A histidine on one of the target's loops is the landmark of this site, with prolines further along the same loop and hydrophobic strands alongside. The target is a CheW-like domain-containing protein from Chromatiaceae, possibly a single domain of it, and the binder is a 63-residue, three-helix minibinder. Every structure and every conclusion about binding here was computed, not measured.

Target sequence: MSRCSGWLLTFAGDAQAVIGQRELLHLVHRSETHQVPCAPPYCRRVLLWEQGVLPVFDVGVWADPSAQGIADPIVAVVGFQSADGASSHEFGGLLLASAPQRIDVDDAWACELPSALQSWRRISCACFERDERPLPVLDLQRLFN

Starting binder: SGSFTPEERARIEEQRQTLLAAIYREEREDPSYAPLAEAVRRMSDERARQLFGILERLAARRR

Co-folded model of the target and the binder:
Amino acid sequence: MSRCSGWLLTFAGDAQAVIGQRELLHLVHRSETHQVPCAPPYCRRVLLWEQGVLPVFDVGVWADPSAQGIADPIVAVVGFQSADGASSHEFGGLLLASAPQRIDVDDAWACELPSALQSWRRISCACFERDERPLPVLDLQRLFN
Amino acid sequence: SGSFTPEERARIEEQRQTLLAAIYREEREDPSYAPLAEAVRRMSDERARQLFGILERLAARRR
């Protein structure tokens, strides 16, 4: 990938990451989700989506349990390919602090995940530097599986 | 396919009923939970296992 379009996502605690352009399918308001008792703090909500129930994952809280909650969150419905390379799609929800922003990334901006973002290694497939800021690229298959 | 051992099926059903009980309690105060209860009742064992497995895997990854 030399240069491509994606979405810059902002999570609780002002954490940021990137997903691919085709991975963002829909945005819904938090009021369309339901809080589920006894769920972990980073996945307390679910969303009804096309006759299924999707987990809504709070990446900011997962990465930093002390992160402040989001006052007026929105949910991105994301889609991604299954791990086995089949043609089937999988879906999930991501809890956002603000609307996604369009972003271009370039292989020339590739960087290593800094020590401050080591917890992100398990859910990231790459990292890019923009404006002196490291931006992980999420691996949605790993995050939701 | 949908082939589960009896132990796996029993665990899935236990988790489903636990979640439904919590949803029914919420429904008494908030009727908007009714579609969620219906979706959880109707989801296949494979879908249910995926949902509960995702929640368990996410909790474990914090270590």
């Amino acid at each position: 990938m030399s240069r491509c379009s994606g979405w810059l996502l902002t999570f609780a605690g002002d954490a940021q990451a990137v997903i691919g352009q085709r991975e963002l399918l829909h945005l819904v308001h938090r009021s369309e989700t339901h809080q589920v008792p006894c769920a972990p703090p980073y996945c307390r909500r679910v969303l009804l989506w096309e006759q299924g129930v999707l987990p809504v994952f709070d990446v900011g809280v997962w990465a930093d349990p002390s992160a402040q909650g989001i006052a007026d969150p929105i949910v991105a419905v994301v889609g991604f390919q299954s791990a086995d390379g089949a043609s089937s799609h999988e879906f999930g929800g991501l809890l956002l602090a603000s609307a996604p922003q369009r972003i271009d990334v370039d292989d020339a901006w590739a960087c290593e995940l800094p020590s401050a973002l080591q917890s992100w290694r398990r859910i990231s497939c790459a990292c890019f530097e923009r404006d002196e800021r490291p931006l992980p690229v999420l691996d949605l298959q790993r995050l939701f599986n | 396919s949908g082939s589960f051992t009896p132990e796996e099926r029993a665990r899935i059903e236990e988790q489903r009923q636990t979640l439904l009980a919590a949803i029914y309690r919420e429904e008494r105060e908030d009727p908007s939970y009714a579609p969620l209860a219906e979706a959880v009742r109707r989801m296949s064992d494979e879908r249910a296992r995926q949902l509960f497995g995702i929640l368990e895997r996410l909790a474990a990854r914090r270590r």

At the start, the binder's second helix lay against the target's His34, its third ran across Val53, Pro55 and Tyr42, and its first touched Pro37. Each variant was made from the running best and compared with it.

## Variant 1: Tyr24Arg

The binder's Tyr24, on the first helix, had no steady contact with the target. Swapping it for arginine had no appreciable effect on predicted binding. The arginine found no partner either, so the starting design stayed.

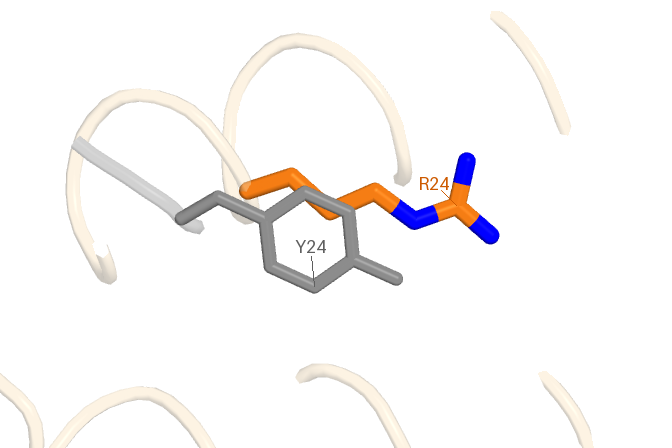
Tyr24Arg, with the old side chain gray and the new one orange; target residues, blue in these close-ups, are too distant to be drawn here. The close-ups each come from a single predicted structure, whose polar contacts are dashed; the text goes by what most predictions agree on, which may be fewer bonds.

## Variant 2: Pro35Arg

Pro35, on the binder's second helix, only grazed the target's Leu48. Against the running best, Pro35Arg likely tied on binding in the prediction. Arginine did pack on Leu48, but a flexible side chain at the rim probably buries little, and the swap was dropped.

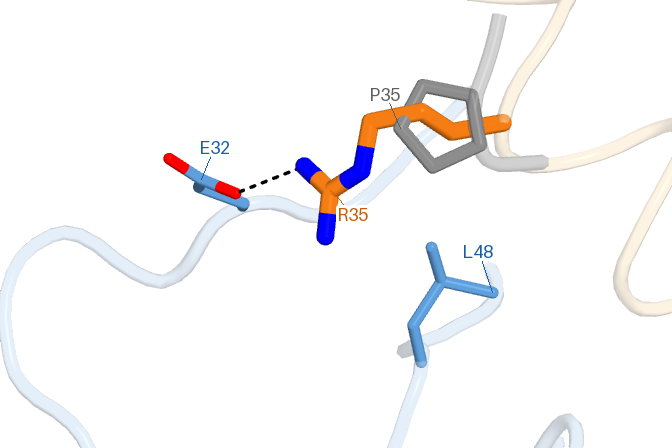
Pro35Arg beside the target's Glu32 and Leu48.

## Variant 3: Ala60Ser

Ala60, near the end of the binder's third helix, made no lasting target contact. The computed effect of Ala60Ser on binding was neutral. The new hydroxyl did not engage the target, and alanine stayed.

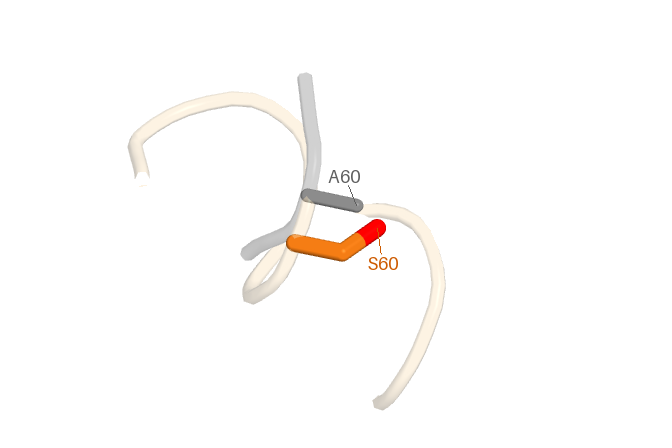
Ala60Ser, with no target residue near enough to be drawn.

## Variant 4: Leu36Tyr, Ala59Ser, Arg62Glu

The binder's Leu36, on the second helix, packed on the target's His34, Val46 and Val53. Near the binder's C terminus, Ala59 brushed the target's Tyr42 and Arg62 rested on it. The variant with all three swaps roughly kept its predicted affinity.

The pose shifted. Tyrosine preserved the leucine's packing, extended it to the target's Leu47 and Leu48, and hydrogen-bonded to His34 and the Glu32 backbone. Ser59 skimmed the target loop from Cys38 to Pro40, while Glu62 remained on Tyr42. A larger ring evidently could fit at position 36, but the set brought no net gain and was not kept.

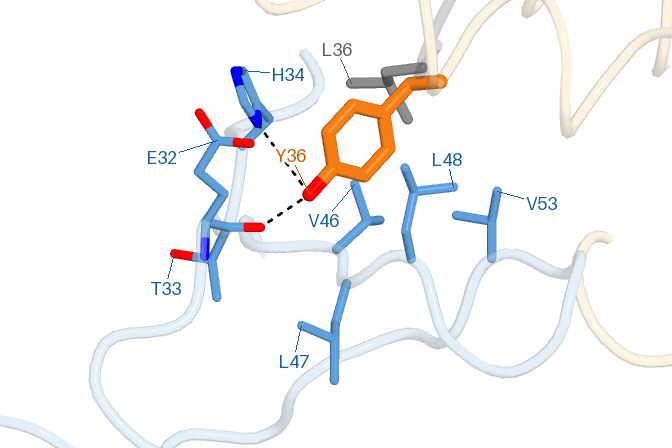
Leu36Tyr among the target's Glu32, His34, Val46, Leu48 and Val53.

## Variant 5: Leu36Met, Arg47Lys, Leu51Lys

Leu36 again started on the target's His34, Val46 and Val53. On the binder's third helix, Arg47 lightly touched the target's Gly52 and Leu54, and Leu51 packed on Val53 and Pro55. Together, these swaps weakened modelled binding to the target.

The variant could not be placed with confidence and was discarded. A lysine charge against hydrophobic Val53 and Pro55 is a plausible cause, though its share cannot be separated from the others'.

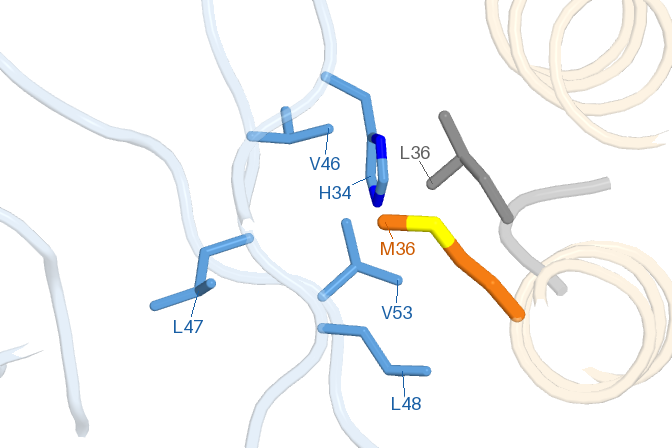
Leu36Met with the target's His34, Val46, Leu48 and Val53.

## Variant 6: Ala59Leu

Ala59, on the binder's third helix, had only a glancing contact with the target's Tyr42. Ala59Leu improved predicted binding and became the running best. The leucine packed on the target's Pro40. A proline ring offers a nonpolar face, and the longer side chain probably covered surface that alanine could not reach.

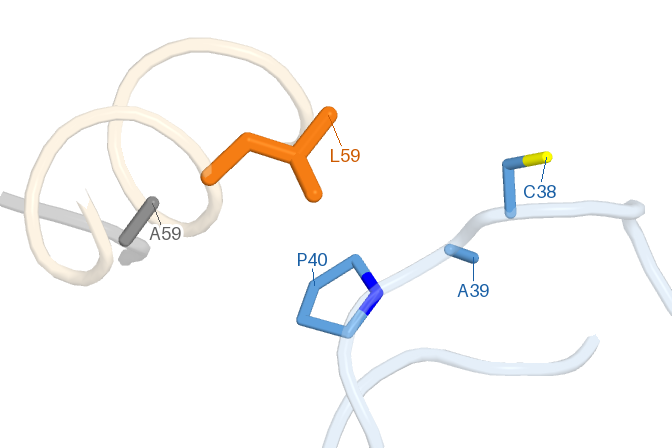
Ala59Leu near the target's Cys38, Ala39 and Pro40, with the old binder laid onto the new pose.

## Variant 7: Arg62Gln

With Leu59 in place, Arg62 in the binder's tail no longer held a steady target contact. Arg62Gln came out about level with the running best in computed binding. Glutamine just brushed the target's Cys38, suggesting that little depended on this side chain, and arginine was retained.

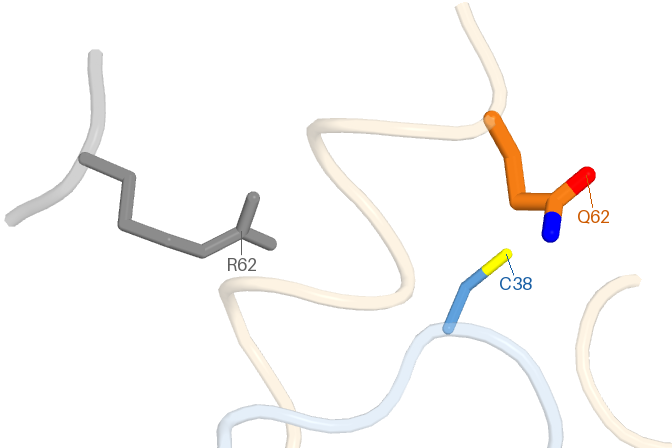
Arg62Gln near the target's Cys38, with the old binder laid onto the new pose.

## Variant 8: Leu51Val

The binder's Leu51 lay on the target's Val53 and Pro55. The predicted effect of Leu51Val on binding was detrimental. No reliable pose emerged, and leucine stayed. Valine is hydrophobic too, but it is shorter and less suited to a helix, so this position probably needs reach as well as nonpolar character.

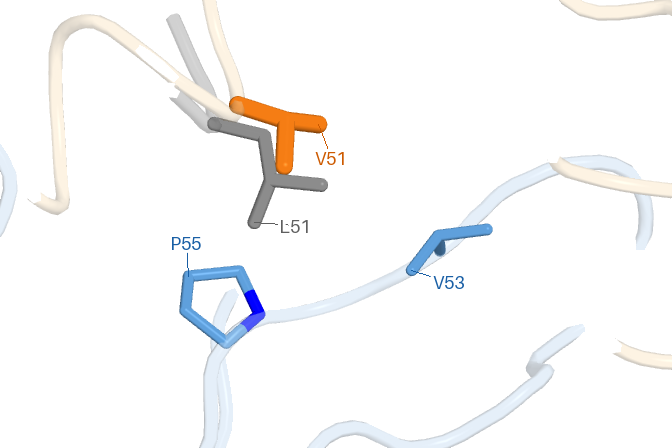
Leu51Val with the target's Val53 and Pro55.

## Variant 9: Gln50His, Leu55Tyr, Leu58Gln

All three swaps fell on the binder's third helix. Gln50 grazed the target's Glu90, Leu55 packed on Cys43, and Leu58 lay against Tyr42 and Phe57, with a backbone hydrogen bond to Tyr42. This variant gained predicted affinity and became the running best.

His50 stayed peripheral, near the target's Glu90, Phe144 and Asn145, while Tyr55 packed on Ala39. Gln58 kept the leucine's contacts, added Pro40 and Cys43, and made a further hydrogen bond to Tyr42. Elsewhere, the binder's Leu19 settled on the target's Val36 and its Ser32 gained a hydrogen bond to His34, though its Glu26 left Pro37. Fuller coverage of the target loop may explain the gain, but no single swap could be credited.

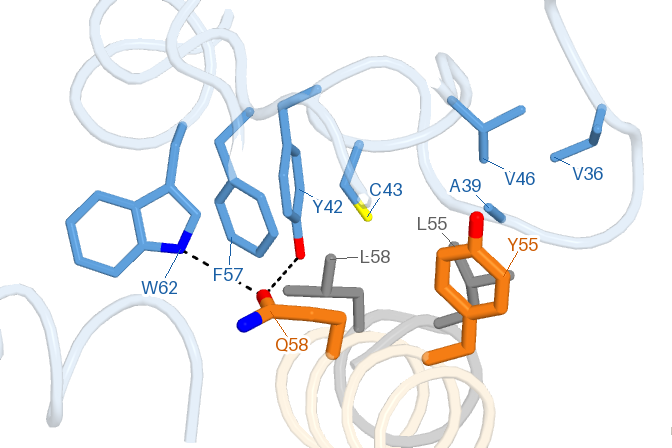
Leu58Gln and Leu55Tyr with the target's Ala39, Tyr42, Cys43 and Phe57.

## Variant 10: Leu36Lys, His50Gly, Tyr55Phe

The binder's Leu36 was nestled among the target's His34, Val46, Leu48 and Val53. His50 skirted Glu90 and the target's C terminus, and Tyr55 rested on Ala39. The three swaps greatly weakened computed binding to the target.

The prediction settled on no convincing pose, and the variant was dropped. Lysine would put a charge into a largely hydrophobic patch, glycine tends to loosen helices, and phenylalanine lacks tyrosine's hydroxyl. Any of these could have contributed.

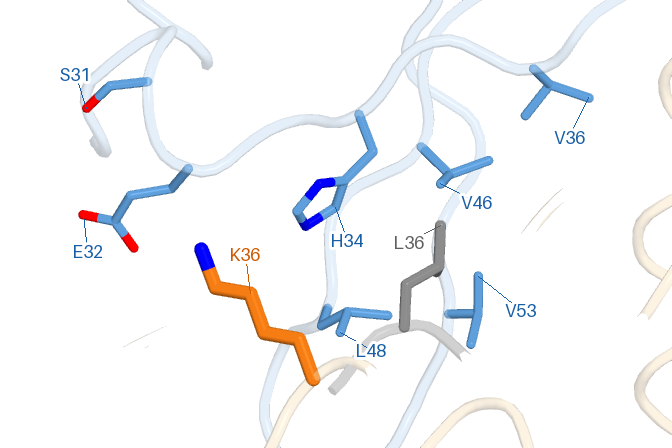
Leu36Lys amid the target's His34, Val46, Leu48 and Val53.

## Variant 11: Val40Ser

Val40, on the binder's second helix, made only slight contact with the target's Val53. Val40Ser sharply weakened predicted binding, left the pose uncertain and was not kept. So light a contact does not explain so large a loss. Valine may instead support the hydrophobic packing between the binder's helices, which a small polar serine would do poorly.

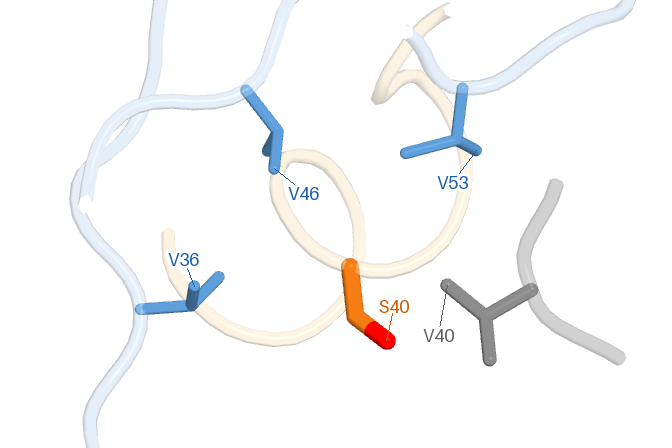
Val40Ser near the target's Val36, Val46 and Val53, with the variant laid onto the earlier design's pose.

## Variant 12: Leu19Tyr, Ala39Ile, Met43Val

Leu19, on the binder's first helix, packed on the target's Val36. Ala39, on the second, brushed Leu48 and Val53, and Met43, in the loop that follows, lay on Val53. Against the running best, this trio likely lost by a wide margin in modelled binding.

With no trustworthy pose, the cause remained open. Tyrosine and isoleucine could have crowded their surroundings, or valine could have fallen short of methionine's reach. None was carried forward.

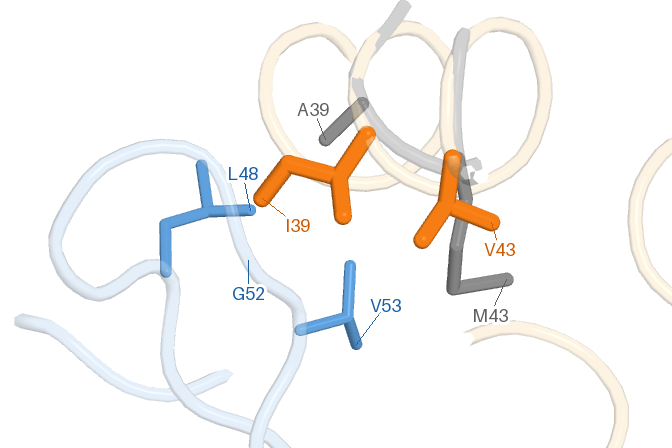
Ala39Ile and Met43Val near the target's Leu48, Gly52 and Val53, with the variant laid onto the earlier design's pose.

## Variant 13: Val40Ile

The binder's Val40, still just within reach of the target's Val53, was swapped for isoleucine. The effect on predicted binding was neutral, so valine stayed.

Isoleucine packed on Val53, and the binder's Tyr55 gained the target's Pro40. However, the binder's Leu19, Ile54 and Gln58 lost their packing on Val36, Phe57 and Pro40, respectively. Taken with the serine result, this suggested that position 40 needs hydrophobic bulk but gains nothing from one extra carbon.

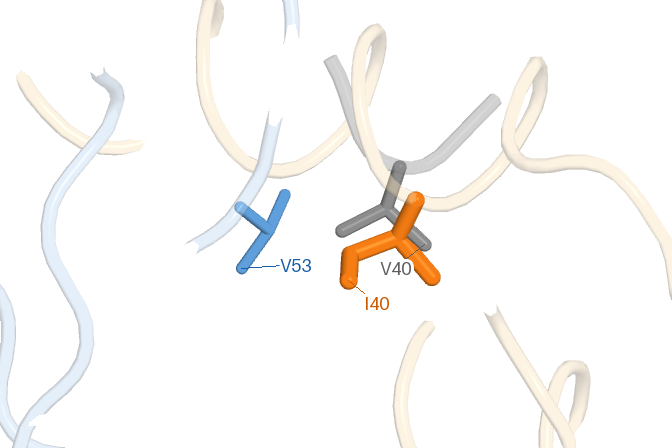
Val40Ile beside the target's Val53.

## Variant 14: Ala22Phe

Ala22, on the binder's first helix, packed on the target's Pro37. The Ala22Phe variant gained computed affinity and became the running best.

The ring spread across the target's Gln35, Val36 and Pro37. Aromatic faces pair well with proline, and this broader contact probably anchored the first helix. On the binder's third helix, Leu51 picked up packing on the target's Val53, Tyr55 packed on Cys43, and Arg57 gained a hydrogen bond to Asn145.

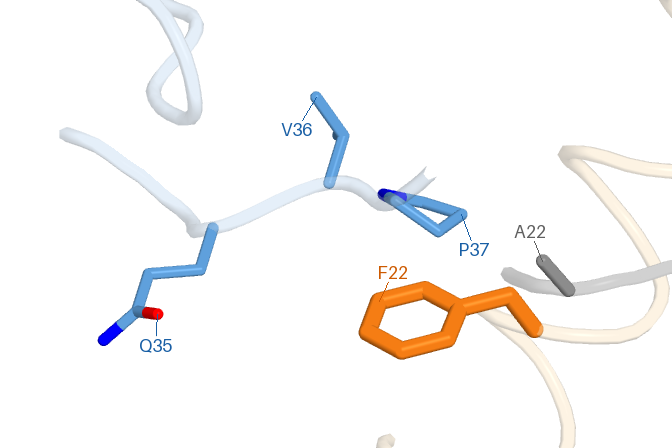
Ala22Phe against the target's Gln35, Val36 and Pro37.

## Variant 15: Pro6Glu, His50Gln, Gln58Leu

Pro6, early in the binder's first helix, had no steady target contact, and His50 now packed on the target's Glu90. Gln58 packed on Pro40, Tyr42, Cys43 and Phe57, hydrogen-bonding to Tyr42 and the Leu143 backbone. These swaps, the latter two restoring starting residues, strengthened predicted binding to the target and gave a new running best.

Glu6 remained out of contact, Gln50 stayed on Glu90, and Leu58 kept only Pro40 and Cys43. The binder's Tyr55 gained packing on Pro40 and a hydrogen bond to the Cys43 backbone, and its Arg47 reached the target's Phe91, while Leu51 lost Pro55 and Ile54 lost Phe57. Better seating of Tyr55 may have helped, but the swaps were not tested separately. The hydrogen bonds of Gln58 appeared dispensable, and tyrosine was the only swap from variant 9 to survive.

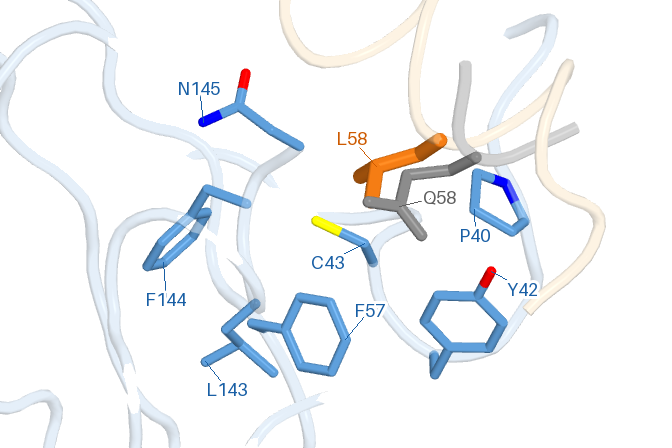
Gln58Leu with the target's Pro40, Tyr42, Cys43, Phe57 and Leu143.

## Variant 16: Phe22Met

The binder's Phe22 lay on the target's Val36 and Pro37. Phe22Met weakened predicted binding severely and was dropped.

Methionine only skimmed Pro37, and the pose shifted. The binder's Leu19 lost the target's Val36 and Pro37, and its Ser32 lost a hydrogen bond to His34. New contacts from the binder's Glu26, Gln50 and Leu51 did not compensate. A flexible chain apparently could not replace a broad, rigid ring.

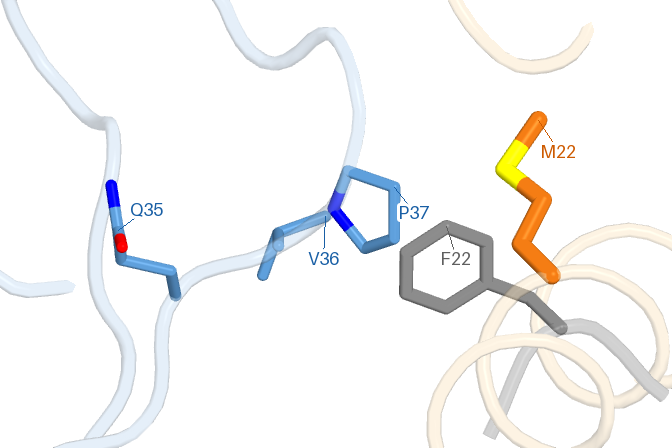
Phe22Met beside the target's Gln35, Val36 and Pro37.

## Variant 17: Phe22Leu

The same phenylalanine, packed on the target's Val36 and Pro37, was swapped for leucine. Against the running best, Phe22Leu likely lost heavily on binding in the prediction, and phenylalanine stayed.

Leucine scarcely reached Pro37, the pose shifted, and the same Leu19 and Ser32 contacts disappeared, despite new packing by the binder's Glu26, Leu51 and Ile54. With alanine, methionine and leucine all behind phenylalanine, the ring's shape seemed to matter beyond hydrophobicity alone.

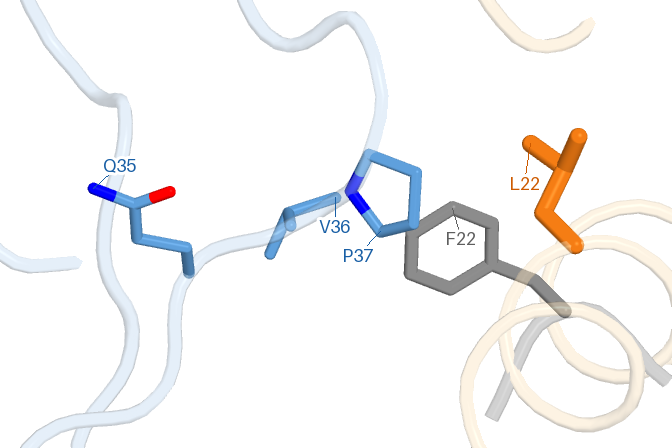
Phe22Leu beside the target's Gln35, Val36 and Pro37.

## The final design

The overall best was variant 15, which carried Pro6Glu, Ala22Phe, Leu55Tyr and Ala59Leu relative to the start. Its predicted binding was far better than the starting design's, and its interface was modelled with confidence.

Final binder: SGSFTEEERARIEEQRQTLLAFIYREEREDPSYAPLAEAVRRMSDERARQLFGIYERLLARRR

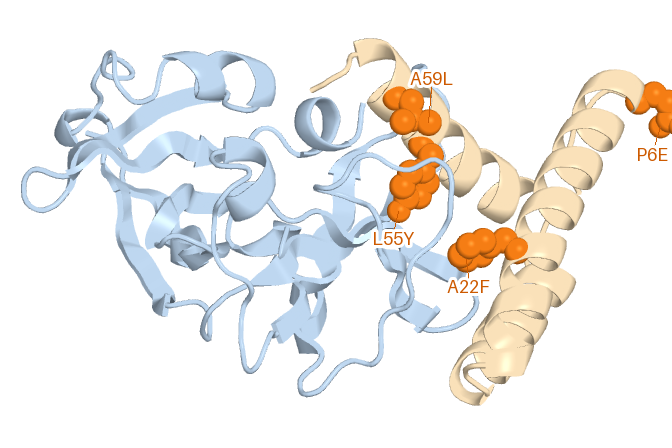
The whole final complex, with the target pale blue, the binder pale orange and the side chains that differ from the start as orange spheres.

## What this target wants

The predictions favor nonpolar cover along the target's proline-rich loop. The clearest evidence was for phenylalanine at binder position 22, which joined Leu19 on the target's Val36 and Pro37, and for leucine at 59, on Cys38, Ala39 and Pro40. The binder's Tyr55, beside Leu58, bridged that loop to the target's Val46 and Pro55 and hydrogen-bonded to the Cys43 backbone, though its contribution was never isolated.

Over the strands around the target's Val53, the predictions favor hydrophobic side chains with enough reach: leucine at binder position 51 and valine or isoleucine at 40, with Leu36 and Met43 alongside. Polar contacts framed this core, from the binder's Ser32 and Tyr33 to the target's His34 and Gln35, and from its Arg57 and Arg61 to the target's C terminus. Arg61 also sat near the target's like-charged Arg122, a pairing that went untested.

The predictions argue against replacing the ring at binder position 22 with an aliphatic chain, shortening 51 or making 40 small and polar. Lysine at 36 or 51 looked risky too, although it appeared only alongside other swaps. The swaps tried at 24, 35, 60 and 62 made little difference to computed binding.